An antibody loop that settles on a β-sheet has to fit an extended surface on which oily and charged side chains lie close together, covering the former without depriving the latter of water or a partner. This problem was examined for a nanobody (VHH) directed against an ACT domain-containing protein from a Candidatus Lokiarchaeota archaeon. All structures and outcomes were computed by structure prediction rather than measured, and real binding may differ.

Target sequence: MKYVTELSIFLPNEPGELAELLKELSESEINVRAISVVETADYGLILLLVDKPKKCIDYLEQNGYEFTSTEVIAVKFGKDASDLFNVANSLGNNKINIDYLYLTTTPKYHSVIIVKVDDPDKAIDVLQKQDFELIEGDDL

Starting nanobody: QVQLQESGGGLVQPGGSLRLSCAASGSISSLLALGWYRQPPGKQREWVATILEDHPPPYADSVKGRFAISRDNAKNTVYLQMNDLKPEDTAVYYCNAVGVFFESWGQGTQVTVSS

Co-folded model of the target and the binder:
Amino acid sequence: MKYVTELSIFLPNEPGELAELLKELSESEINVRAISVVETADYGLILLLVDKPKKCIDYLEQNGYEFTSTEVIAVKFGKDASDLFNVANSLGNNKINIDYLYLTTTPKYHSVIIVKVDDPDKAIDVLQKQDFELIEGDDL
Amino acid sequence: QVQLQESGGGLVQPGGSLRLSCAASGSISSLLALGWYRQPPGKQREWVATILEDHPPPYADSVKGRFAISRDNAKNTVYLQMNDLKPEDTAVYYCNAVGVFFESWGQGTQVTVSS
């Protein structure tokens, strides 16, 4: 699969909520590949990439978590900062809007650019034609 | 960052209904979450509801079953339908938007529930 499922999980701001979620996923043999936390005063949003997104979605639904899923693109980050510019420039030159991006690491890769765009299929085509190495969801 | 402006507040009798709107200055489809908060007179601001895109929105216990949050991405607008209003729902209602790197707040709209 050319794009990756990102889960955004609503957690109340109570001590230990994130640790409990991570423990539950580990016990279900769902491995976290990337995680980012967006905190507000009253709740947190956990941006999560996992090795088994369908299994994770089933788990979250069965256990009453509130979440959404979206498609993002994972681009291997090279060794210099121009990769961020080159990704952004390639998408902009092709009229593809970047909703957001962030850097993260995964067990298989040193650094990964995660980007959400308004046209994921076009973005994949553009980035591949520009020789960016895209990481498929199964390979994270 | 997105700028937010609430509207639709006013004076309503107990048991009545109001619909709040929150217009965003830009696309809301890129945001992680949208929500409503309220500040009752003399009290701290409290969370009311949050909407993610694909699943039923979470609500504070005090408003469950009476309030419904919704969003219209084409209009860059989030709504709060408030039904069966009670005097304790009297507050300034604030719209909130959460992005990966920012949080934005509207200026608020007053809702007063009184006989």

Residues were numbered sequentially along each chain, not by an antibody scheme. Each mutant was made from, and compared with, the best design so far, termed the baseline. The first baseline was the starting nanobody, which could not be placed reliably on the target.

## Mutant 1: P56H and P58Y

Two CDR2 prolines, neither with assignable contacts, were exchanged for aromatic residues. Following these replacements, predicted binding was reduced, and the baseline was kept. The mutant's position was also uncertain, leaving no structural explanation.

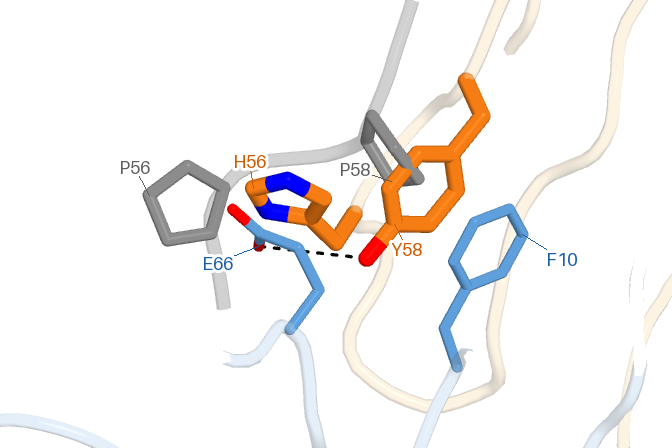
P56H and P58Y with target F10 and E66; in the close-ups, old side chains are gray, new ones orange and target residues blue. These views use one predicted model apiece and draw its polar contacts as dashes; the text counts only contacts that most of the models share.

## Mutant 2: L52I and V98N

L52I moved a side-chain branch in CDR2, and V98N introduced an amide into CDR3; the original contacts were unknown. Predicted affinity declined from the baseline, and both were discarded. No dependable complex emerged to show why.

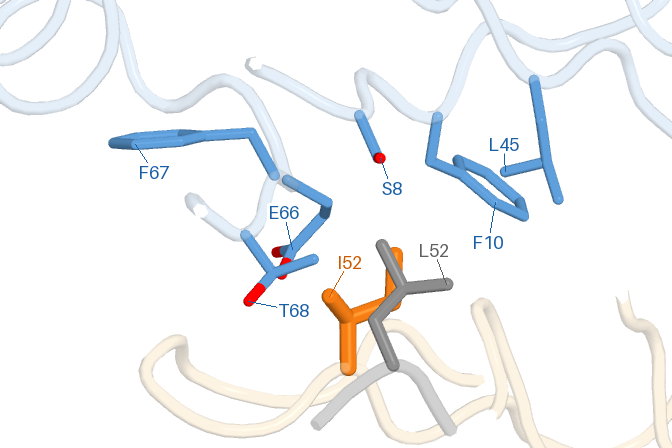
L52I with target F10, L45, F67 and T68.

## Mutant 3: V100I

CDR3 residue V100, also without known partners, was lengthened by one carbon. Taken alone, V100I was predicted to tighten binding, and the mutant became the baseline. The nanobody now adopted a defined position, with its I100 against target Y100 and Y102. The longer side chain probably covered these aromatic rings better than valine could.

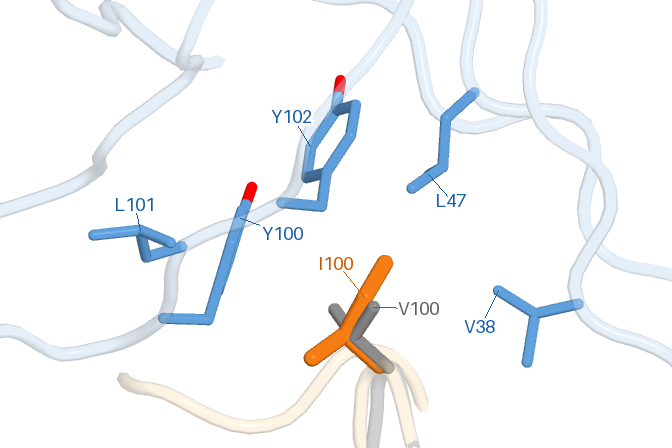
V100I with target Y100, L101 and Y102.

## Mutant 4: S30R and F101L

Binder S30, in CDR1, had rested against target D99, and binder F101, in CDR3, against target Y102. Following S30R and F101L, modelled binding was weakened, and neither was retained. The placement became uncertain. Arginine should suit a neighbouring aspartate, so loss of the aromatic ring was a plausible cause, although the two effects were not separated.

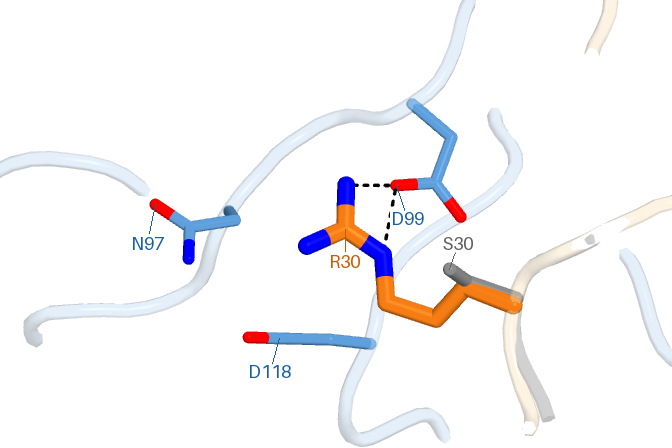
S30R with target N97, D99 and D118.

## Mutant 5: T50K and I100V

T50K altered a CDR2 residue lying against target F10 and Y43, while I100V shortened the contact with target Y100 and Y102. Predicted affinity fell far below the baseline, which was kept. The complex was no longer well defined. The reversion undid the earlier gain, and a long, charged lysine may also have fitted poorly against the aromatic pair.

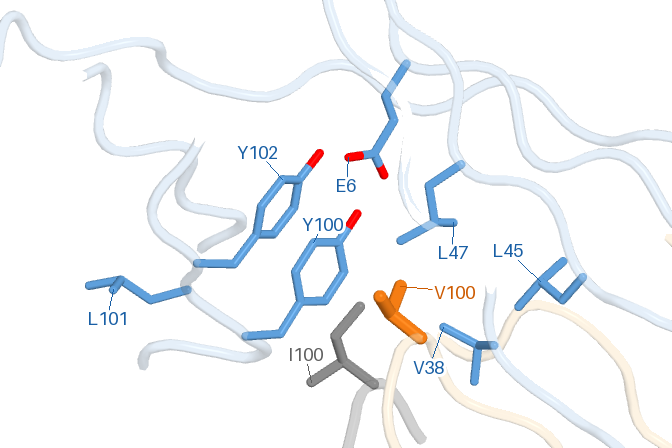
I100V with target V38, L47, Y100 and Y102.

## Mutant 6: L52V and P58Y

In CDR2, L52 had contacted target F67 and T68, and P58 target F10 and E66. The L52V/P58Y mutant was expected to bind much less tightly and was set aside. It had no reliable orientation. Valine may have been too short or tyrosine too bulky, and P58Y had now appeared in two weaker mutants.

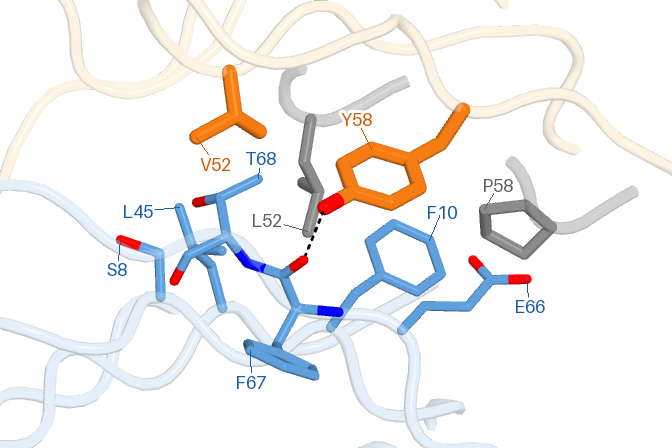
L52V and P58Y with target F10, E66, F67 and T68.

## Mutant 7: S29L and I100K

Binder S29, in CDR1, had only grazed target K116, whereas binder I100 lay on target Y100 and Y102. Following S29L and I100K, predicted binding was reduced, and the baseline stood. The new contacts could not be established. Placing a charge at a hydrophobic contact was a likely liability, though S29L may have contributed.

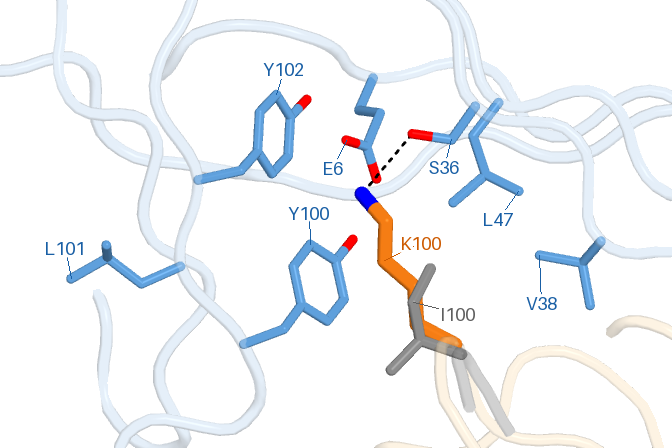
I100K with target V38, L47, Y100 and Y102.

## Mutant 8: L32Y

Binder L32, in CDR1, had nestled among target V38, L45, L47 and Y100. With L32Y, computed affinity dropped sharply, and leucine was retained. The nanobody lost its defined placement. Because this was the only replacement, it suggested that the largely aliphatic patch could not accommodate a larger, rigid ring bearing a hydroxyl.

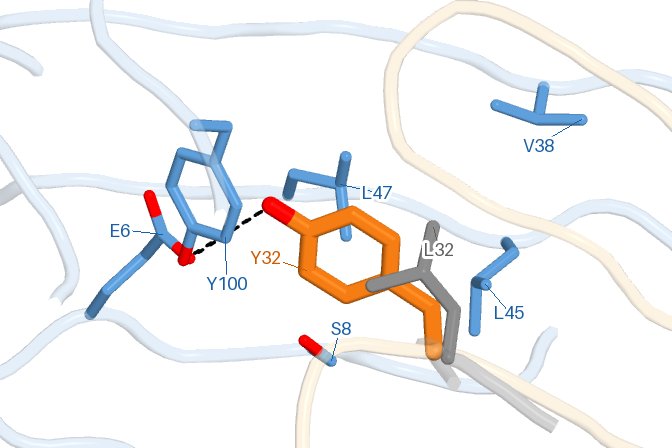
L32Y with target V38, L45, L47 and Y100.

## Mutant 9: S30A and T50D

Binder S30 had adjoined target D99, and binder T50 had met target F10 and Y43. The S30A/T50D mutant was predicted to bind far more weakly and was not carried forward. No trustworthy arrangement was obtained. Both charges had now accompanied large losses at position 50, consistent with a cost of burying charge against these rings, although neither was tested alone.

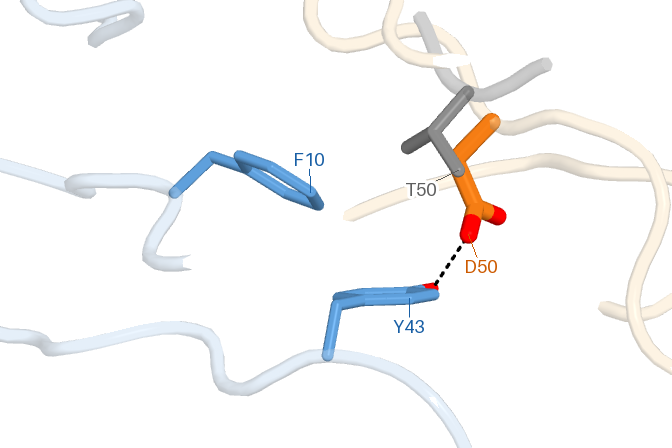
T50D with target F10 and Y43.

## Mutant 10: E103F

Binder E103, in CDR3, had lain against T40 in a target loop. Following E103F, predicted binding was greatly reduced, and glutamate was kept. The mutant could not be positioned with confidence. A polar side chain may have suited this spot better than a phenyl ring, but the contact with T40 hardly explained so large a loss.

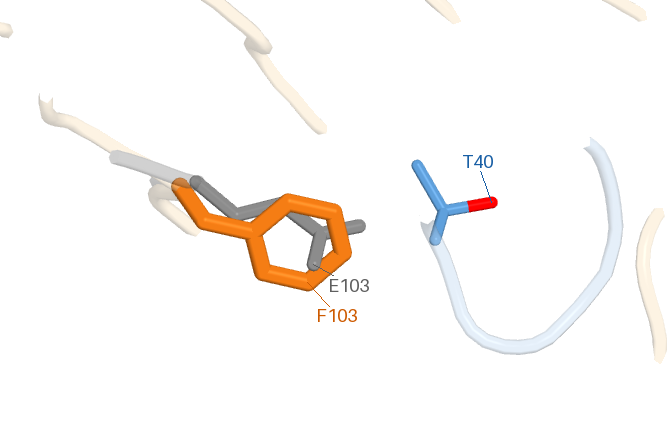
E103F laid onto the earlier design's pose, with target T40.

## Mutant 11: L32I and E53M

Binder L32 had occupied the patch formed by target V38, L45, L47 and Y100, while E53, in CDR2, had brushed target T68. With L32I and E53M, expected affinity declined steeply, and both were dropped. The binding mode became unclear. Isoleucine branches nearer the backbone than leucine, so the patch may have been sensitive to shape as well as size, but E53M could also have been responsible.

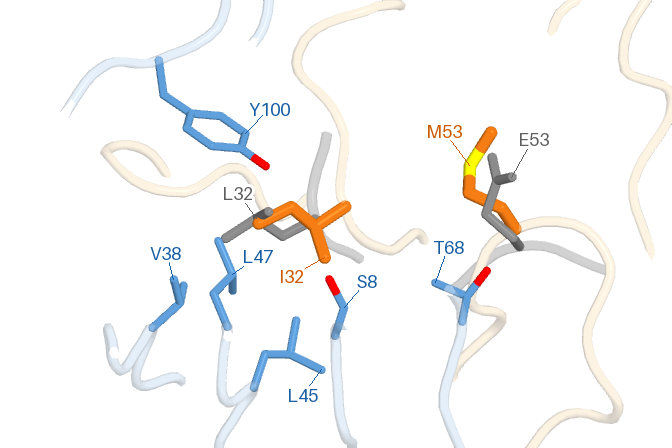
L32I and E53M with target V38, L45, L47, T68 and Y100.

## Mutant 12: S30R and H55S

Binder S30 had touched target D99, and H55, in CDR2, had leaned on target F67. The S30R/H55S mutant was predicted to bind more tightly and became the baseline. R30 lay against D99 without a modelled salt bridge, while S55 kept the F67 contact and added a hydrogen bond to its backbone. That bond, or general charge attraction between R30 and D99, may have supplied the gain.

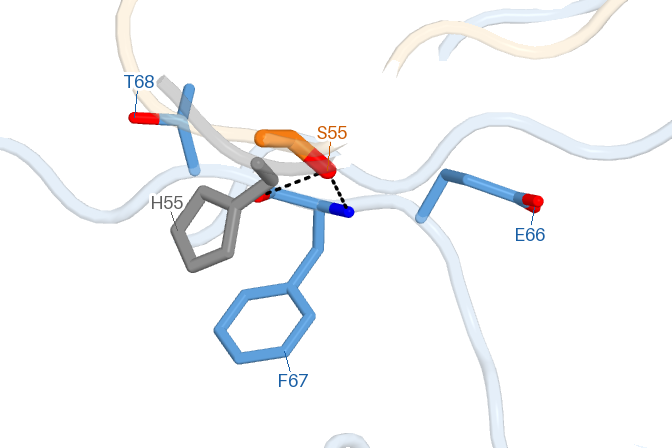
H55S with target E66, F67 and T68.

## Mutant 13: I100V and F101L

Binder I100 had covered target Y100 and Y102, while binder F101 now only skimmed target L101 and Y102. Following I100V and F101L, computed binding was reduced, and the baseline was unchanged. Valine still met target Y100 but no longer reached Y102, and the new leucine had no lasting partner. This supported the inference that isoleucine served to span both tyrosines, although F101L may have shared the cost.

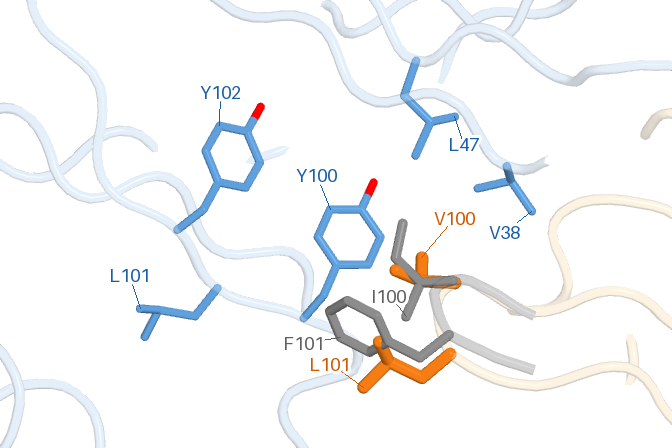
I100V and F101L with target Y100, L101 and Y102.

## Mutant 14: L32Y and L52F

In this baseline, binder L32 contacted target V38 and Y100, and binder L52 contacted target L45, F67 and T68. With L32Y and L52F, predicted affinity fell far below the baseline, and both leucines were kept. No stable placement was found. L32Y had been very costly by itself, so little could be concluded about L52F.

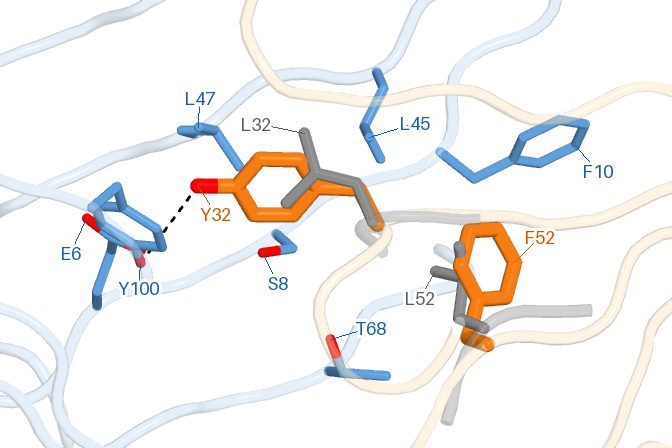
L32Y and L52F with target L45, L47, T68 and Y100.

## Mutant 15: P57G and P58A

In CDR2, P57 had made no consistent contact, while P58 had rested on target F10 and E66. The P57G/P58A mutant was expected to bind much more tightly and was adopted as the baseline. A58 preserved both contacts, and the G57 backbone formed a hydrogen bond to E66. Elsewhere, the backbone of binder S29 gained a hydrogen bond to target K116, while binder S55 lost both its bond and its packing with target F67. Proline is rigid and lacks a backbone NH, so removing the pair probably let the loop resettle and offer its main chain to E66.

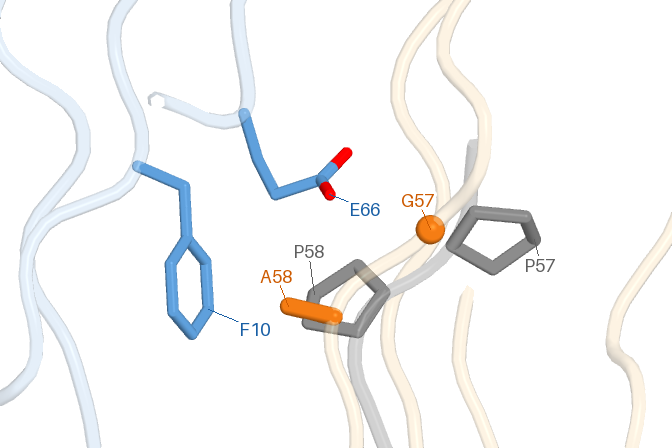
P57G and P58A with target F10 and E66.

## Mutant 16: V98R and F101R

In CDR3, V98 had sat against target T40, and F101 had lightly touched target L101 and Y102. Following V98R and F101R, predicted binding was much weakened, and neither was retained. R98 formed a hydrogen bond to the backbone of target E39, but R101 found no regular partner, and the bond between binder S29 and target K116 disappeared. The new bond apparently could not offset the lost interactions.

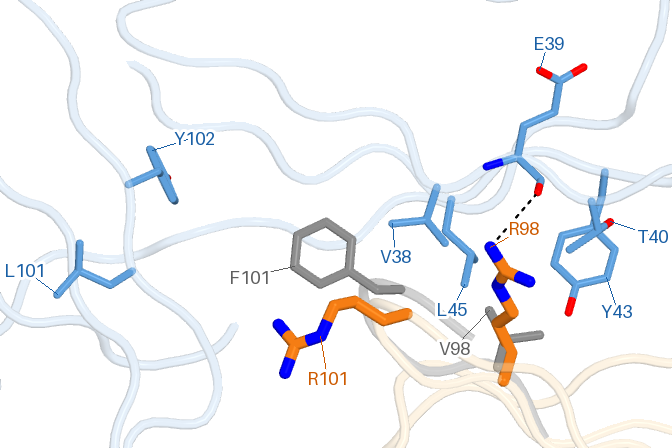
V98R and F101R with target E39, T40, L101 and Y102.

## Mutant 17: A33K and A58V

Binder A33, in CDR1, had just reached target Y43 and L45, and binder A58 had contacted target F10 and E66. With A33K and A58V, modelled affinity declined markedly, and the baseline was kept. The orientation became uncertain. Either enlargement may have crowded the interface, and lysine would also have brought charge to a hydrophobic surface.

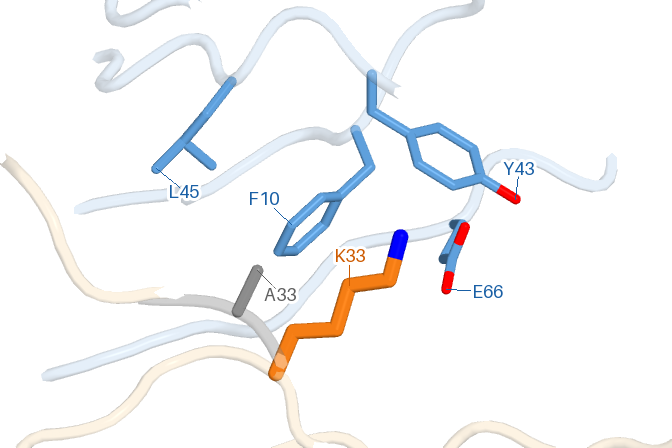
A33K with target F10, Y43, L45 and E66.

## Mutant 18: L31F and E53D

Binder L31, in CDR1, had lacked a persistent contact, and binder E53 had been in marginal contact with target T68 and K116. The L31F/E53D mutant was predicted to bind more tightly and became the baseline. D53 sat firmly against T68, binder A33 gained packing with target L45, and F31 remained without a steady partner. The shorter acid may have fitted better, or phenylalanine may have shaped CDR1 indirectly.

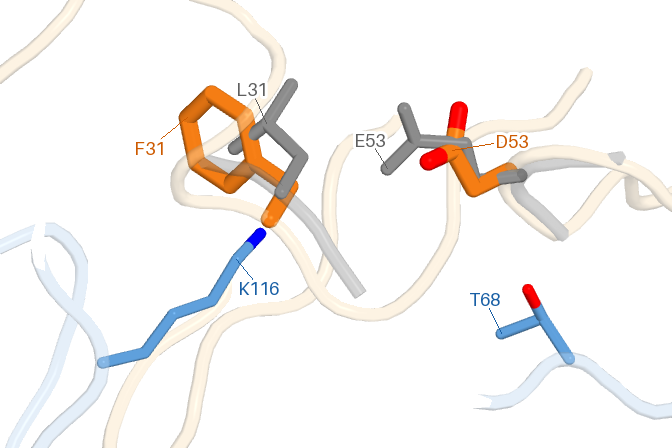
L31F and E53D with target T68 and K116.

## The final design and the target's preferences

Mutant 18 was the best design overall, carrying S30R, L31F, E53D, H55S, P57G, P58A and V100I. It had a confidently modelled interface and was predicted to bind far better than the starting nanobody.

Final nanobody: QVQLQESGGGLVQPGGSLRLSCAASGSISRFLALGWYRQPPGKQREWVATILDDSPGAYADSVKGRFAISRDNAKNTVYLQMNDLKPEDTAVYYCNAVGIFFESWGQGTQVTVSS

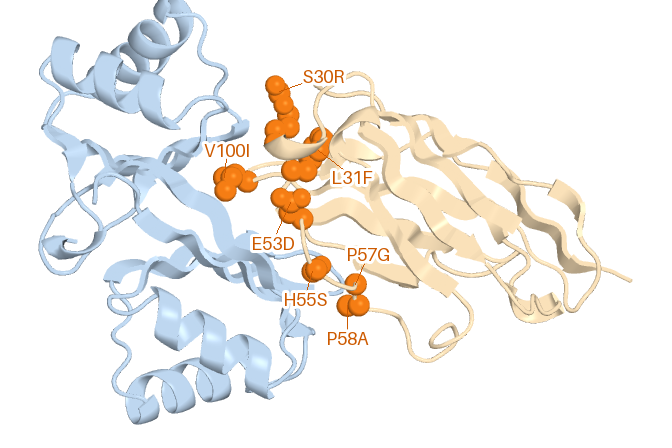
The final complex, with the target in pale blue, the binder in pale orange and side chains differing from the start as orange spheres.

The predictions favored medium-sized aliphatic side chains on the hydrophobic sheet: leucine at binder position 32 against target V38, L45, L47 and Y100, and isoleucine at binder position 100 across target Y100 and Y102. Compact, uncharged residues appeared to suit the neighbouring surface, with binder A33 on target L45, T50 on F10 and Y43, A58 on F10, and V98 on T40. Binder L52 lay along target E66, F67 and T68, and framework W47 covered target F10, D42 and Y43.

At the polar margins, the favored design used small residues and backbone groups. Binder S55 and the G57 backbone formed hydrogen bonds to target E66, the S29 backbone to target K116, and framework Y37 to target D42. Binder R30 adjoined target D99, and binder D53 met target T68.

The predictions argued most directly against tyrosine at binder position 32, phenylalanine at 103 and valine in place of isoleucine at 100. On the weaker evidence of paired replacements, they also disfavored charge at binder positions 33, 50, 98 and 100, replacement of L52 or F101, tyrosine or valine at 58, and the rigid proline pair at 57 and 58.